# A minibinder for the ascorbate-specific PTS system EIIA component

The surface covered by the binder in this study was formed by helices, strands and loops, with nonpolar side chains lying among polar and charged ones. It belongs to the ascorbate-specific PTS system EIIA component from Erysipelotrichia. All structures and binding effects described here were computed, and none was measured.

Target sequence: MIKDTLTNELVLTNVECKTWREAIQISGNLLLKAGKIKEPFIGSMAKVVEELGPYMILLPKVCFFHGQPGENVNEPCLSLIVFKDSVYFDDFENQEIKCAFAFGAIDSDSHMQMLMKVAQLLQNEEFISLITNNGEKDKILEIIQKY

Starting binder, 68 residues: QSAVERALEILERLPPDEMRKYIRRFVKEYQEEIAGSGISRERRRELIIELLIFFVEFFQEFQSRFSQ

In silico complex, binder last:
Amino acid sequence: MIKDTLTNELVLTNVECKTWREAIQISGNLLLKAGKIKEPFIGSMAKVVEELGPYMILLPKVCFFHGQPGENVNEPCLSLIVFKDSVYFDDFENQEIKCAFAFGAIDSDSHMQMLMKVAQLLQNEEFISLITNNGEKDKILEIIQKY
Amino acid sequence: QSAVERALEILERLPPDEMRKYIRRFVKEYQEEIAGSGISRERRRELIIELLIFFVEFFQEFQSRFSQ
């Protein structure tokens, strides 16, 4: 159940955030504070963007930060932050995002069920509208409960 | 052999600058199909899953090239 992964503590809305580096830090800190990752994992997410650019924009304005799977991930995990105002990858053709997931994996095999449910959630048009338009956290969590 | 498995095999043989170009093209093709007006909900879900799998498997396989 995605509701057991994206809990109240792992969803933050109306986030004031000016840079993509700050977005990585905020989204990763949710996982860190919940005990899902160790701090070096956050740096690994930033390195992905630094080395490869923001290829992880899964849907228009929806970013899916991810880092090194393995020892710095304590358990499969996911966080979601929804920005008050757009965040831009200004060093990378000014690509725009309205929200960011942060995703921690131990390995590719152990996460298949979570990834399948995330893909199903991302098909919900009301959910997409909320996370790309600074929607209210309670409404976002209400939809998550159905998955 | 899946499209993700094929992409990972190709990436293994590419120098860093060509790897970046390949990844951008690979992901862009998925993004364009996912956004396409004629795609079924089932097909879109499959593509999203494939792209998410690519994100996890790519970094697992190529981490050593970026941590240095």

The binder met the target mainly through its third helix, supported by its second. Each variant was made from the working design, initially the starting binder, and replaced it only if predicted to bind better.

## 1. Arg41 to Lys, Arg44 to Gln, Glu57 to Phe

In the binder's third helix, Arg41 and Arg44 met target Gln123, and Glu57 lay against target Ser108. As a result of changing them to Lys, Gln and Phe, predicted affinity fell sharply. The binder could no longer be placed reliably, leaving no contacts to explain the loss.

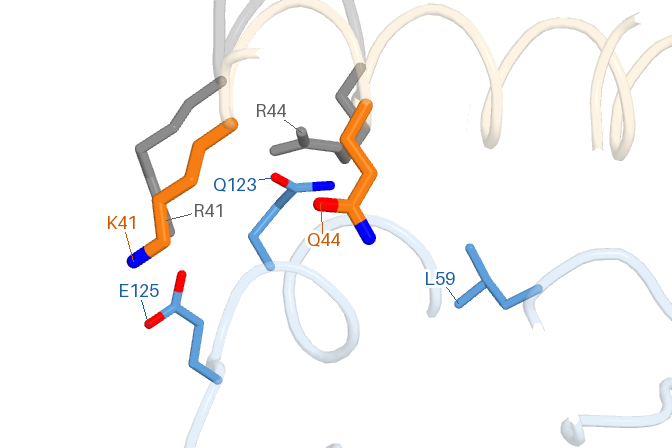
Arg41 to Lys and Arg44 to Gln near target Leu59, Gln123 and Glu125, with old side chains gray, new ones orange and target residues blue. These views use one predicted model apiece and draw its polar contacts as dashes; some don't hold up in repeat predictions, and the text doesn't count them.

## 2. Ile48 to Trp

Binder Ile48, in the third helix, rested on target Leu58, Leu59 and Ala119. Changing it to Trp left the modelled hold far looser. No dependable bound arrangement emerged, probably because the indole ring was too large for a site that accommodated isoleucine.

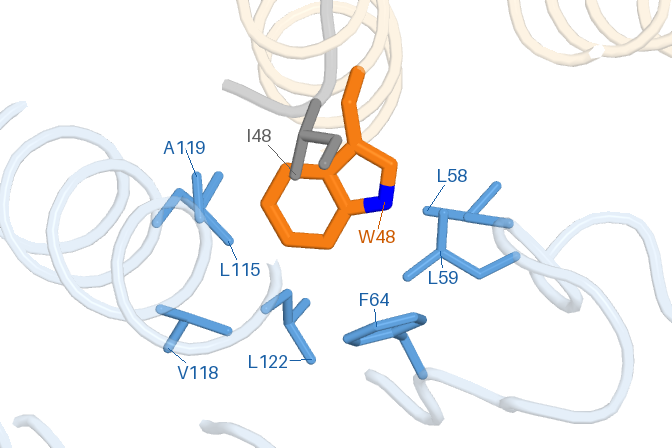
Ile48 to Trp among target Leu58, Leu59, Phe64, Ala119 and Leu122.

## 3. Ile48 to Trp, Leu51 to Ile, Gln63 to Asn

The same Trp was combined with Ile for Leu51, which touched target Leu58, and Asn for Gln63, which hydrogen-bonded to target Gln68. In the model, these changes rendered the binder much less sticky. Its position was again uncertain, and Trp48 alone could have accounted for that.

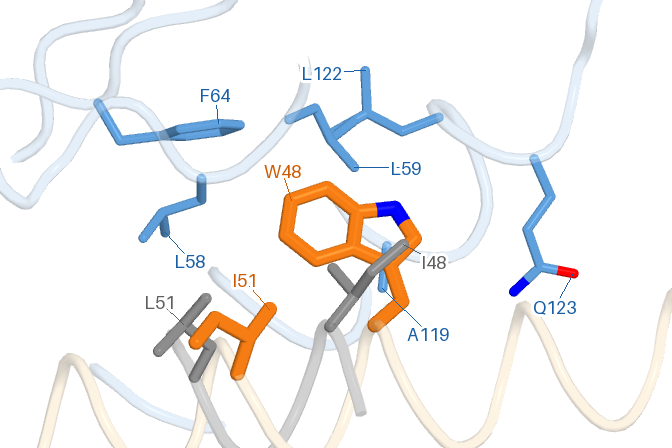
Ile48 to Trp and Leu51 to Ile beside target Leu58, Leu59 and Ala119.

## 4. Arg41 to Ala

Binder Arg41 was hydrogen-bonded to target Gln123. Changing it to Ala yielded a binder predicted to be about equivalent to the working design. Ala41 only grazed that glutamine, and binder Val27 left target Tyr55, which suggested that these contacts contributed little.

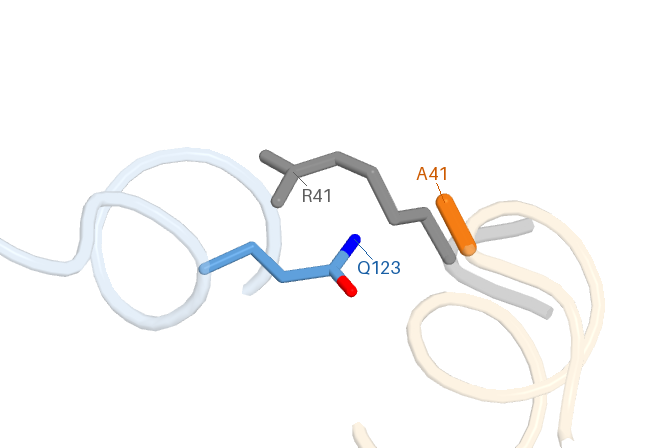
Arg41 to Ala beside target Gln123.

## 5. Ile23 to Thr, Arg41 to Met, Arg44 to Gln

Ile23, in the binder's second helix, covered target Leu52 and Tyr55, while both arginines met target Gln123. Thr, Met and Gln in their places were predicted to leave the binder attached less tightly.

The binder shifted, Thr23 kept only target Tyr55, and Met41 and Gln44 found no stable partner. A small polar residue plausibly covered the nonpolar patch poorly, although its effect was not isolated.

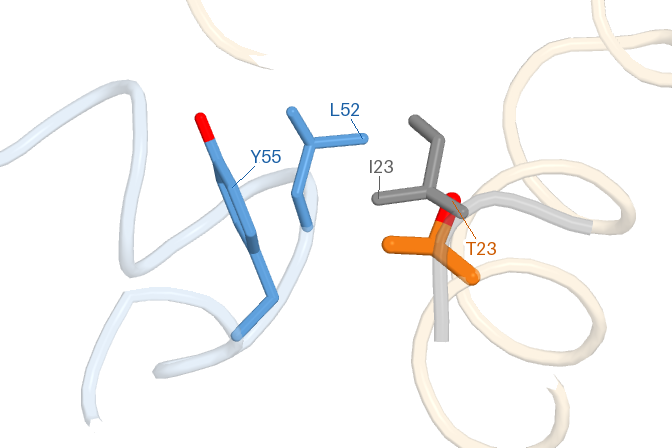
Ile23 to Thr beside target Leu52 and Tyr55.

## 6. Gln31 to Trp, Arg44 to Leu, Phe66 to Met

Binder Gln31 hydrogen-bonded to the backbone of target Ile57, Arg44 touched target Gln123, and Phe66 lay over target Glu51 and Leu52. With Trp, Leu and Met substituted, computed affinity dropped steeply. No trustworthy complex was obtained. Bulk in place of the Gln31 hydrogen bond was one possible cause.

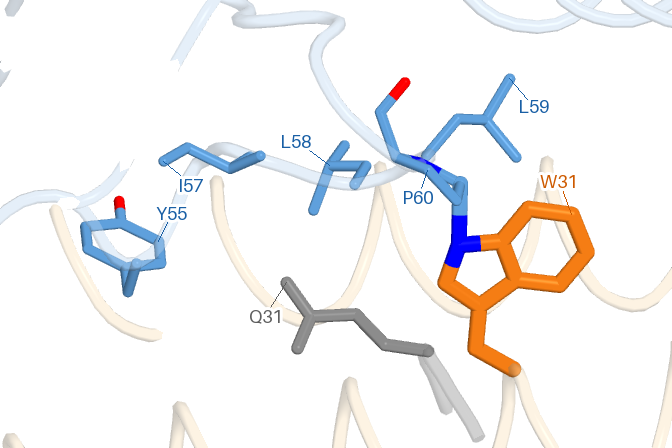
Gln31 to Trp near target Tyr55, Ile57 and Leu58.

## 7. Phe59 to Thr

Phe59, in the binder's third helix, pressed against target Val48 and the loop residues Gly67, Gln68 and Pro69. Changing it to Thr left the predicted hold tighter, and this variant became the working design.

Thr59 hydrogen-bonded to target His66, while binder Arg20 lost its salt bridge to target Glu51. Since giving up the ring's contacts helped, the phenylalanine may have crowded the loop.

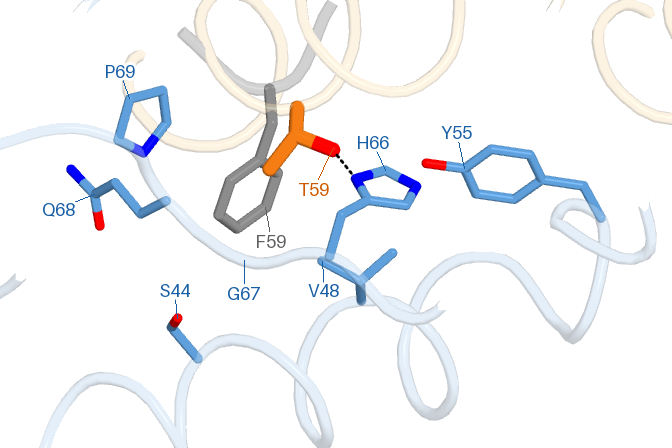
Phe59 to Thr beside target Val48, His66, Gly67, Gln68 and Pro69.

## 8. Arg44 to Lys, Glu57 to Ser, Gln63 to Thr

Binder Arg44 touched target Gln123, Glu57 now had no steady partner, and Gln63 lay on target Gln68. Lys, Ser and Thr yielded a binder computed to be on a par with the working design. Thr63 preserved its contact, while Lys44 and Ser57 merely brushed the target, so these polar exchanges apparently altered little.

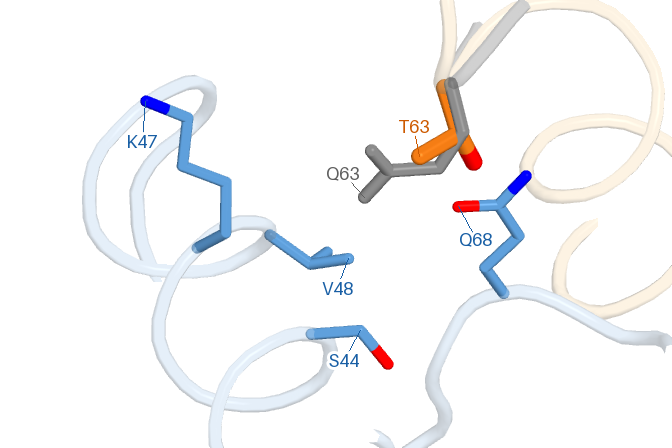
Gln63 to Thr near target Lys47, Val48 and Gln68.

## 9. Arg20 to Lys, Phe54 to Asn, Phe58 to Met

Binder Arg20 bonded to the backbone of target Glu51 and, like Phe58, touched target Leu52, while Phe54 skimmed target Tyr55. With Lys20, Asn54 and Met58, the design was expected to bind less tightly.

Lys20 reproduced the arginine's contacts, but Asn54 and Met58 made no lasting ones, and binder Phe55 parted from target Phe64. The missing rings may have braced the neighboring interface.

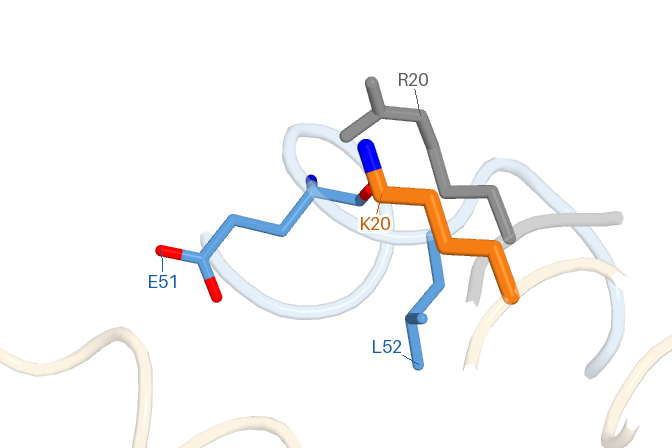
Arg20 to Lys beside target Glu51 and Leu52.

## 10. Leu52 to Met, Glu57 to Arg, Gln63 to Leu

The binder's own Leu52 sat among target Leu58, Phe64, Leu115 and Val118. Binder Glu57 was unengaged, and Gln63 touched target Gln68. As a result of changing them to Met, Arg and Leu, predicted affinity increased, and all three changes were carried forward.

Met52 kept the leucine's partners and added target Ala119. Arg57 reached target Ser108, and Leu63 added target Lys47 and Val48. Broader nonpolar contact from the flexible methionine and the new leucine was a likely reason, though no single change could be credited.

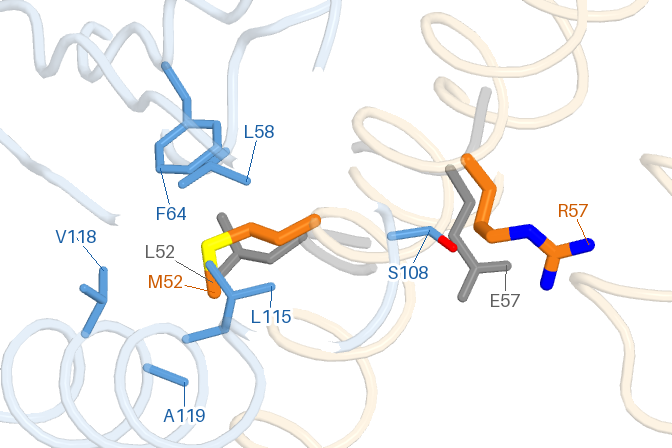
Leu52 to Met and Glu57 to Arg with target Leu58, Phe64, Ser108, Leu115 and Ala119.

## 11. Thr59 to Gln

Binder Thr59 now lay against target His66 and hydrogen-bonded with target Gly67 and Gln68. Changing it to Gln left the computed hold far looser.

Gln59 touched target Val48 and the same loop, bonding to His66 and Gly67 there, while binder Arg57 left target Ser108. These contacts did not explain so large a loss. Crowding, or the cost of stripping water from an amide, may have outweighed them.

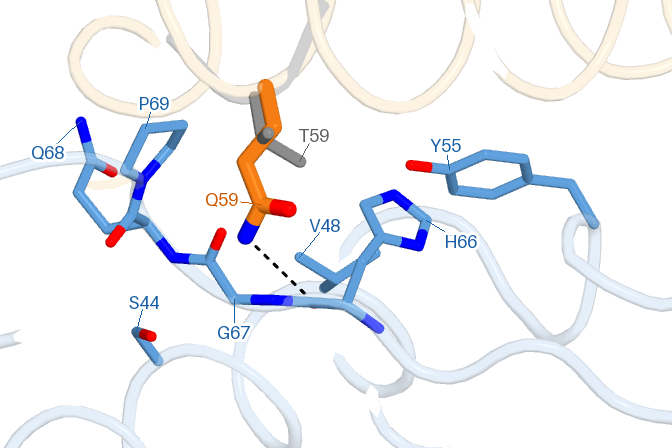
Thr59 to Gln beside target Val48, His66, Gly67 and Gln68.

## 12. Arg24 to Glu, Arg57 to Lys, Leu63 to Arg

Binder Arg24 formed a salt bridge with target Glu93, Arg57 touched target Ser108, and Leu63 covered target Lys47, Val48 and Gln68. In the model, Glu, Lys and Arg rendered the binder less sticky.

The charge reversal removed the salt bridge, Lys57 made only glancing contact, and Arg63 retained just target Gln68. Binder Arg20 also released target Glu51. Lost charge pairing and lost nonpolar cover could both have contributed.

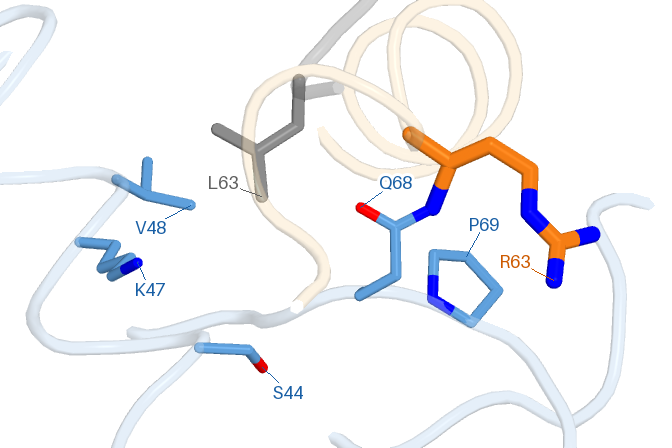
Leu63 to Arg near target Lys47, Val48 and Gln68.

## 13. Arg44 to Val

Binder Arg44 leaned on target Gln123. Changing it to Val yielded a binder of about the same predicted strength. Val44 scarcely reached that glutamine, but binder Arg41 and Arg45 gained hydrogen bonds to it, perhaps compensating.

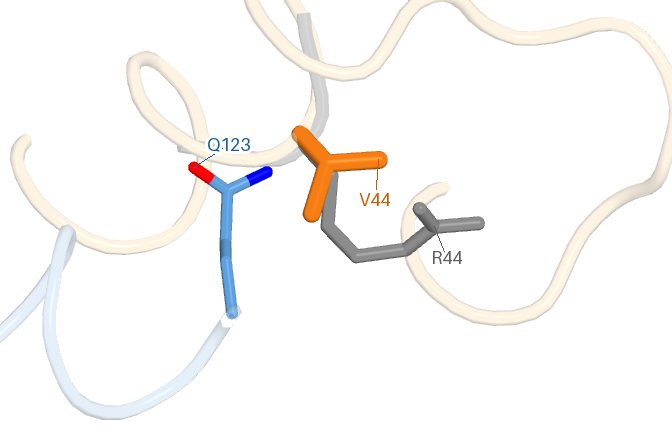
Arg44 to Val beside target Gln123.

## 14. Arg24 to Met, Arg41 to Phe, Val56 to Tyr

Binder Arg24 paired with target Glu93, Arg41 grazed target Gln123, and Val56 nestled against target Phe103, Ser108 and His111. Met, Phe and Tyr were predicted to leave the binder bound less tightly.

Met24 met target Tyr55, and Phe41 met target Gln120 and Gln123. Tyr56 lay on target Pro69, Ala105 and Ser108, having left Phe103 and His111. Its ring was perhaps too large for the valine's site, though the lost salt bridge might also have mattered.

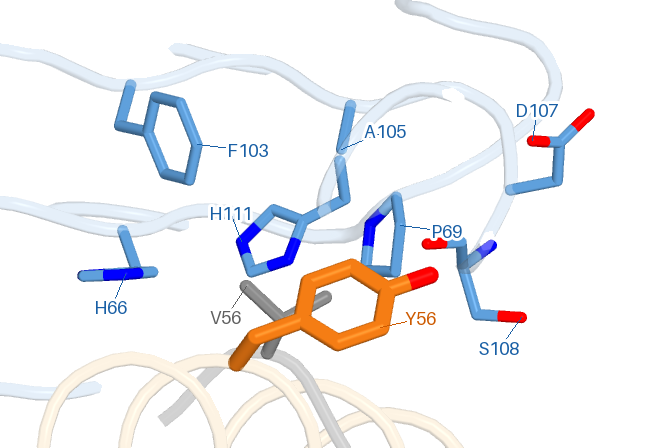
Val56 to Tyr among target Pro69, Phe103, Ala105, Ser108 and His111.

## 15. Leu51 to Tyr, Phe58 to Tyr, Phe66 to Tyr

Binder Leu51 touched target Leu58, Phe58 touched target Leu52, and Phe66 covered target Glu51 and Leu52. With Tyr at all three positions, modelled affinity decreased greatly.

Only Tyr58 kept its partner, and binder Phe55 lost target Leu58 and Phe64. The added bulk and hydroxyl groups probably disturbed the nonpolar packing beyond the changed positions.

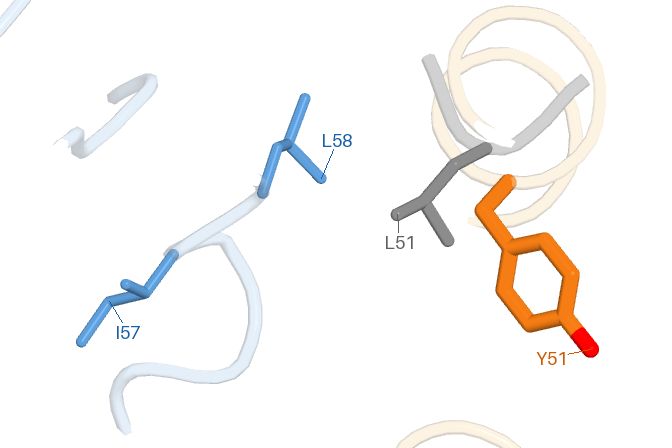
Leu51 to Tyr beside target Ile57 and Leu58.

## 16. Arg24 to Lys, Arg45 to Ile, Phe66 to Leu

Binder Arg24 paired with target Glu93, Arg45 lay along target Ala119, Gln120 and Gln123, and Phe66 covered target Glu51 and Leu52. Lys, Ile and Leu left the predicted hold about as it was.

Lys24 and Ile45 kept the same partners, and Leu66 still touched target Glu51. Either positive residue apparently served at position 24, whereas position 45 seemed not to need a charge.

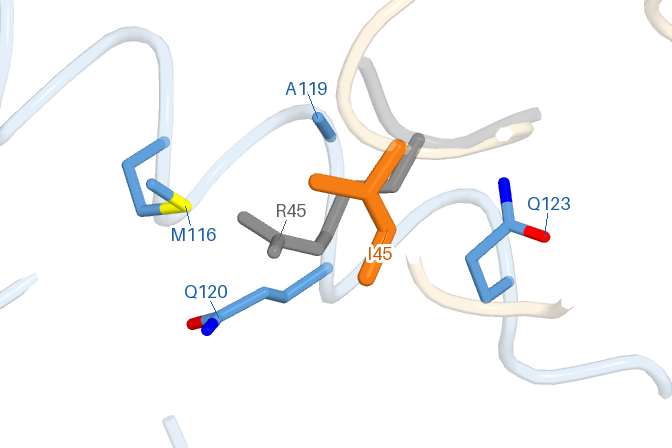
Arg45 to Ile beside target Ala119, Gln120 and Gln123.

## 17. Ile23 to Leu, Phe55 to Gly, Gln60 to Val

Binder Ile23 touched target Tyr55, and Phe55 was seated among target Tyr55, Met56, Leu58, Phe64 and His66. Binder Gln60 lay on target Pro69 and hydrogen-bonded to target Ser108. In the model, Leu, Gly and Val rendered the binder far less sticky.

Leu23 moved to target Leu52, Gly55 offered only a backbone bond to target Tyr55, and Val60 kept its packing without the hydrogen bonds. Replacing a central ring with glycine, which also destabilizes helices, was the likeliest cause, but was not tested alone.

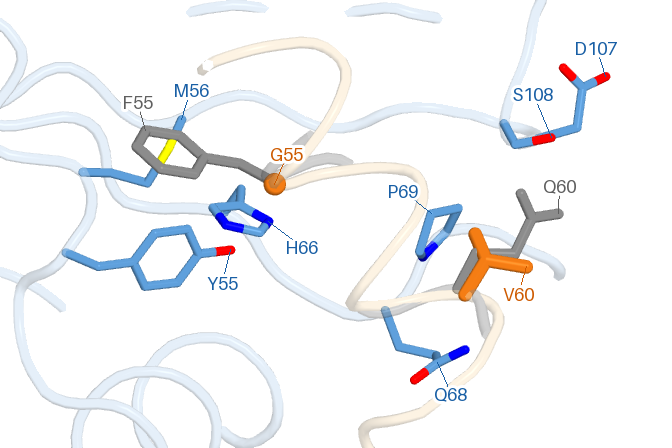
Phe55 to Gly and Gln60 to Val with target Tyr55, Met56, His66, Pro69 and Ser108.

## 18. Arg44 to Ser, Arg57 to Trp, Gln60 to Arg

Binder Arg44 touched target Gln123, and Arg57 touched target Ser108, to which binder Gln60 was hydrogen-bonded. Ser, Trp and Arg yielded what was predicted to be a looser binder.

Ser44 hardly reached the target, Trp57 stayed on target Ser108, and Arg60 kept only its contact with target Pro69. Loss of the glutamine's hydrogen bonds was a plausible explanation.

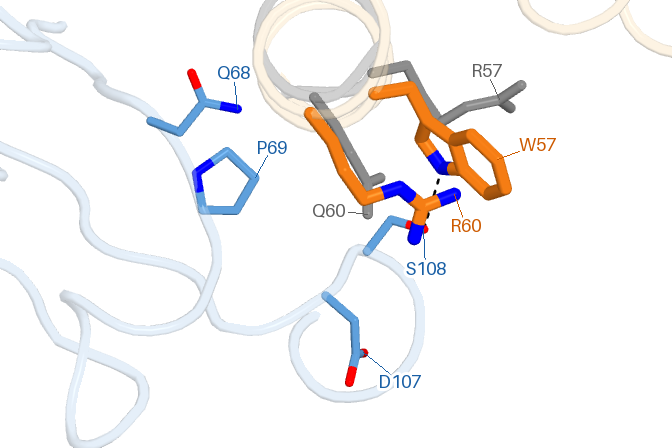
Gln60 to Arg and Arg57 to Trp near target Pro69, Asp107 and Ser108.

## 19. Ile23 to Leu, Ile49 to Leu, Thr59 to Val

Binder Ile23 touched target Tyr55, Ile49 touched target Met116 and Ala119, and Thr59 engaged the target loop from His66 to Gln68. With Leu, Leu and Val, the design was expected to bind more tightly, and the changes were kept.

Leu23 spanned target Leu52 and Tyr55, Leu49 met target Leu115 and Met116, and Val59 fitted against target Val48, His66 and Gly67. Valine resembles threonine but lacks its hydroxyl, so compact shape may have mattered more there than hydrogen bonding. The gain belonged to the three changes jointly.

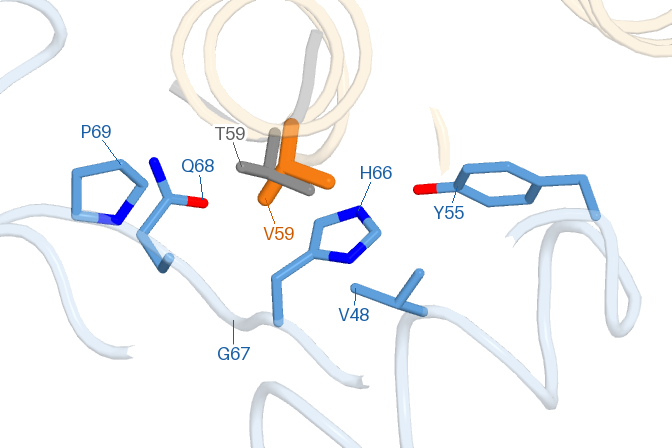
Thr59 to Val beside target Val48, His66 and Gly67.

## The resulting design

Variant 19 was the best design overall, with a confidently modelled interface and far better predicted binding than the start. It carried Leu23, Leu49, Met52, Arg57, Val59 and Leu63.

Final sequence: QSAVERALEILERLPPDEMRKYLRRFVKEYQEEIAGSGISRERRRELILELMIFFVRFVQEFLSRFSQ

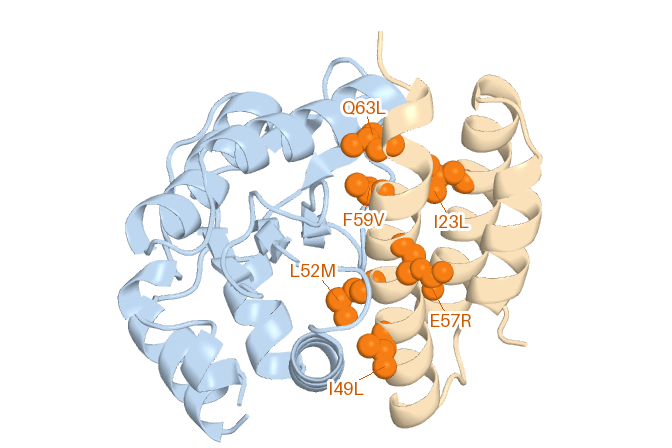
The final complex, with the target pale blue, the binder pale orange and side chains that differ from the start as orange spheres.

## What the target asked of a binder

The predictions favored a closely fitted nonpolar face on the binder's third helix. Ile48, Leu49, Met52 and Phe55 covered the patch around target Leu58, Phe64, Leu115 and Ala119, and Val56 met target Phe103. Binder Leu23, Phe58 and Leu63 extended this cover over target Val48, Leu52 and Tyr55. Binder position 59 did best with a compact, branched residue, Thr or Val. Among polar contacts, the predictions appeared to favor Gln60 bonded to target Ser108 and a positive residue at position 24 near target Glu93. Binder positions 41 and 44 each tolerated a small side chain.

The clearest things to avoid, each tested alone, were Trp at binder position 48 and Gln or Phe at 59. Combined changes argued less directly against removing the rings at 54, 55 and 58, placing Tyr at 51 or 56, and putting polar or charged residues at 23 and 63.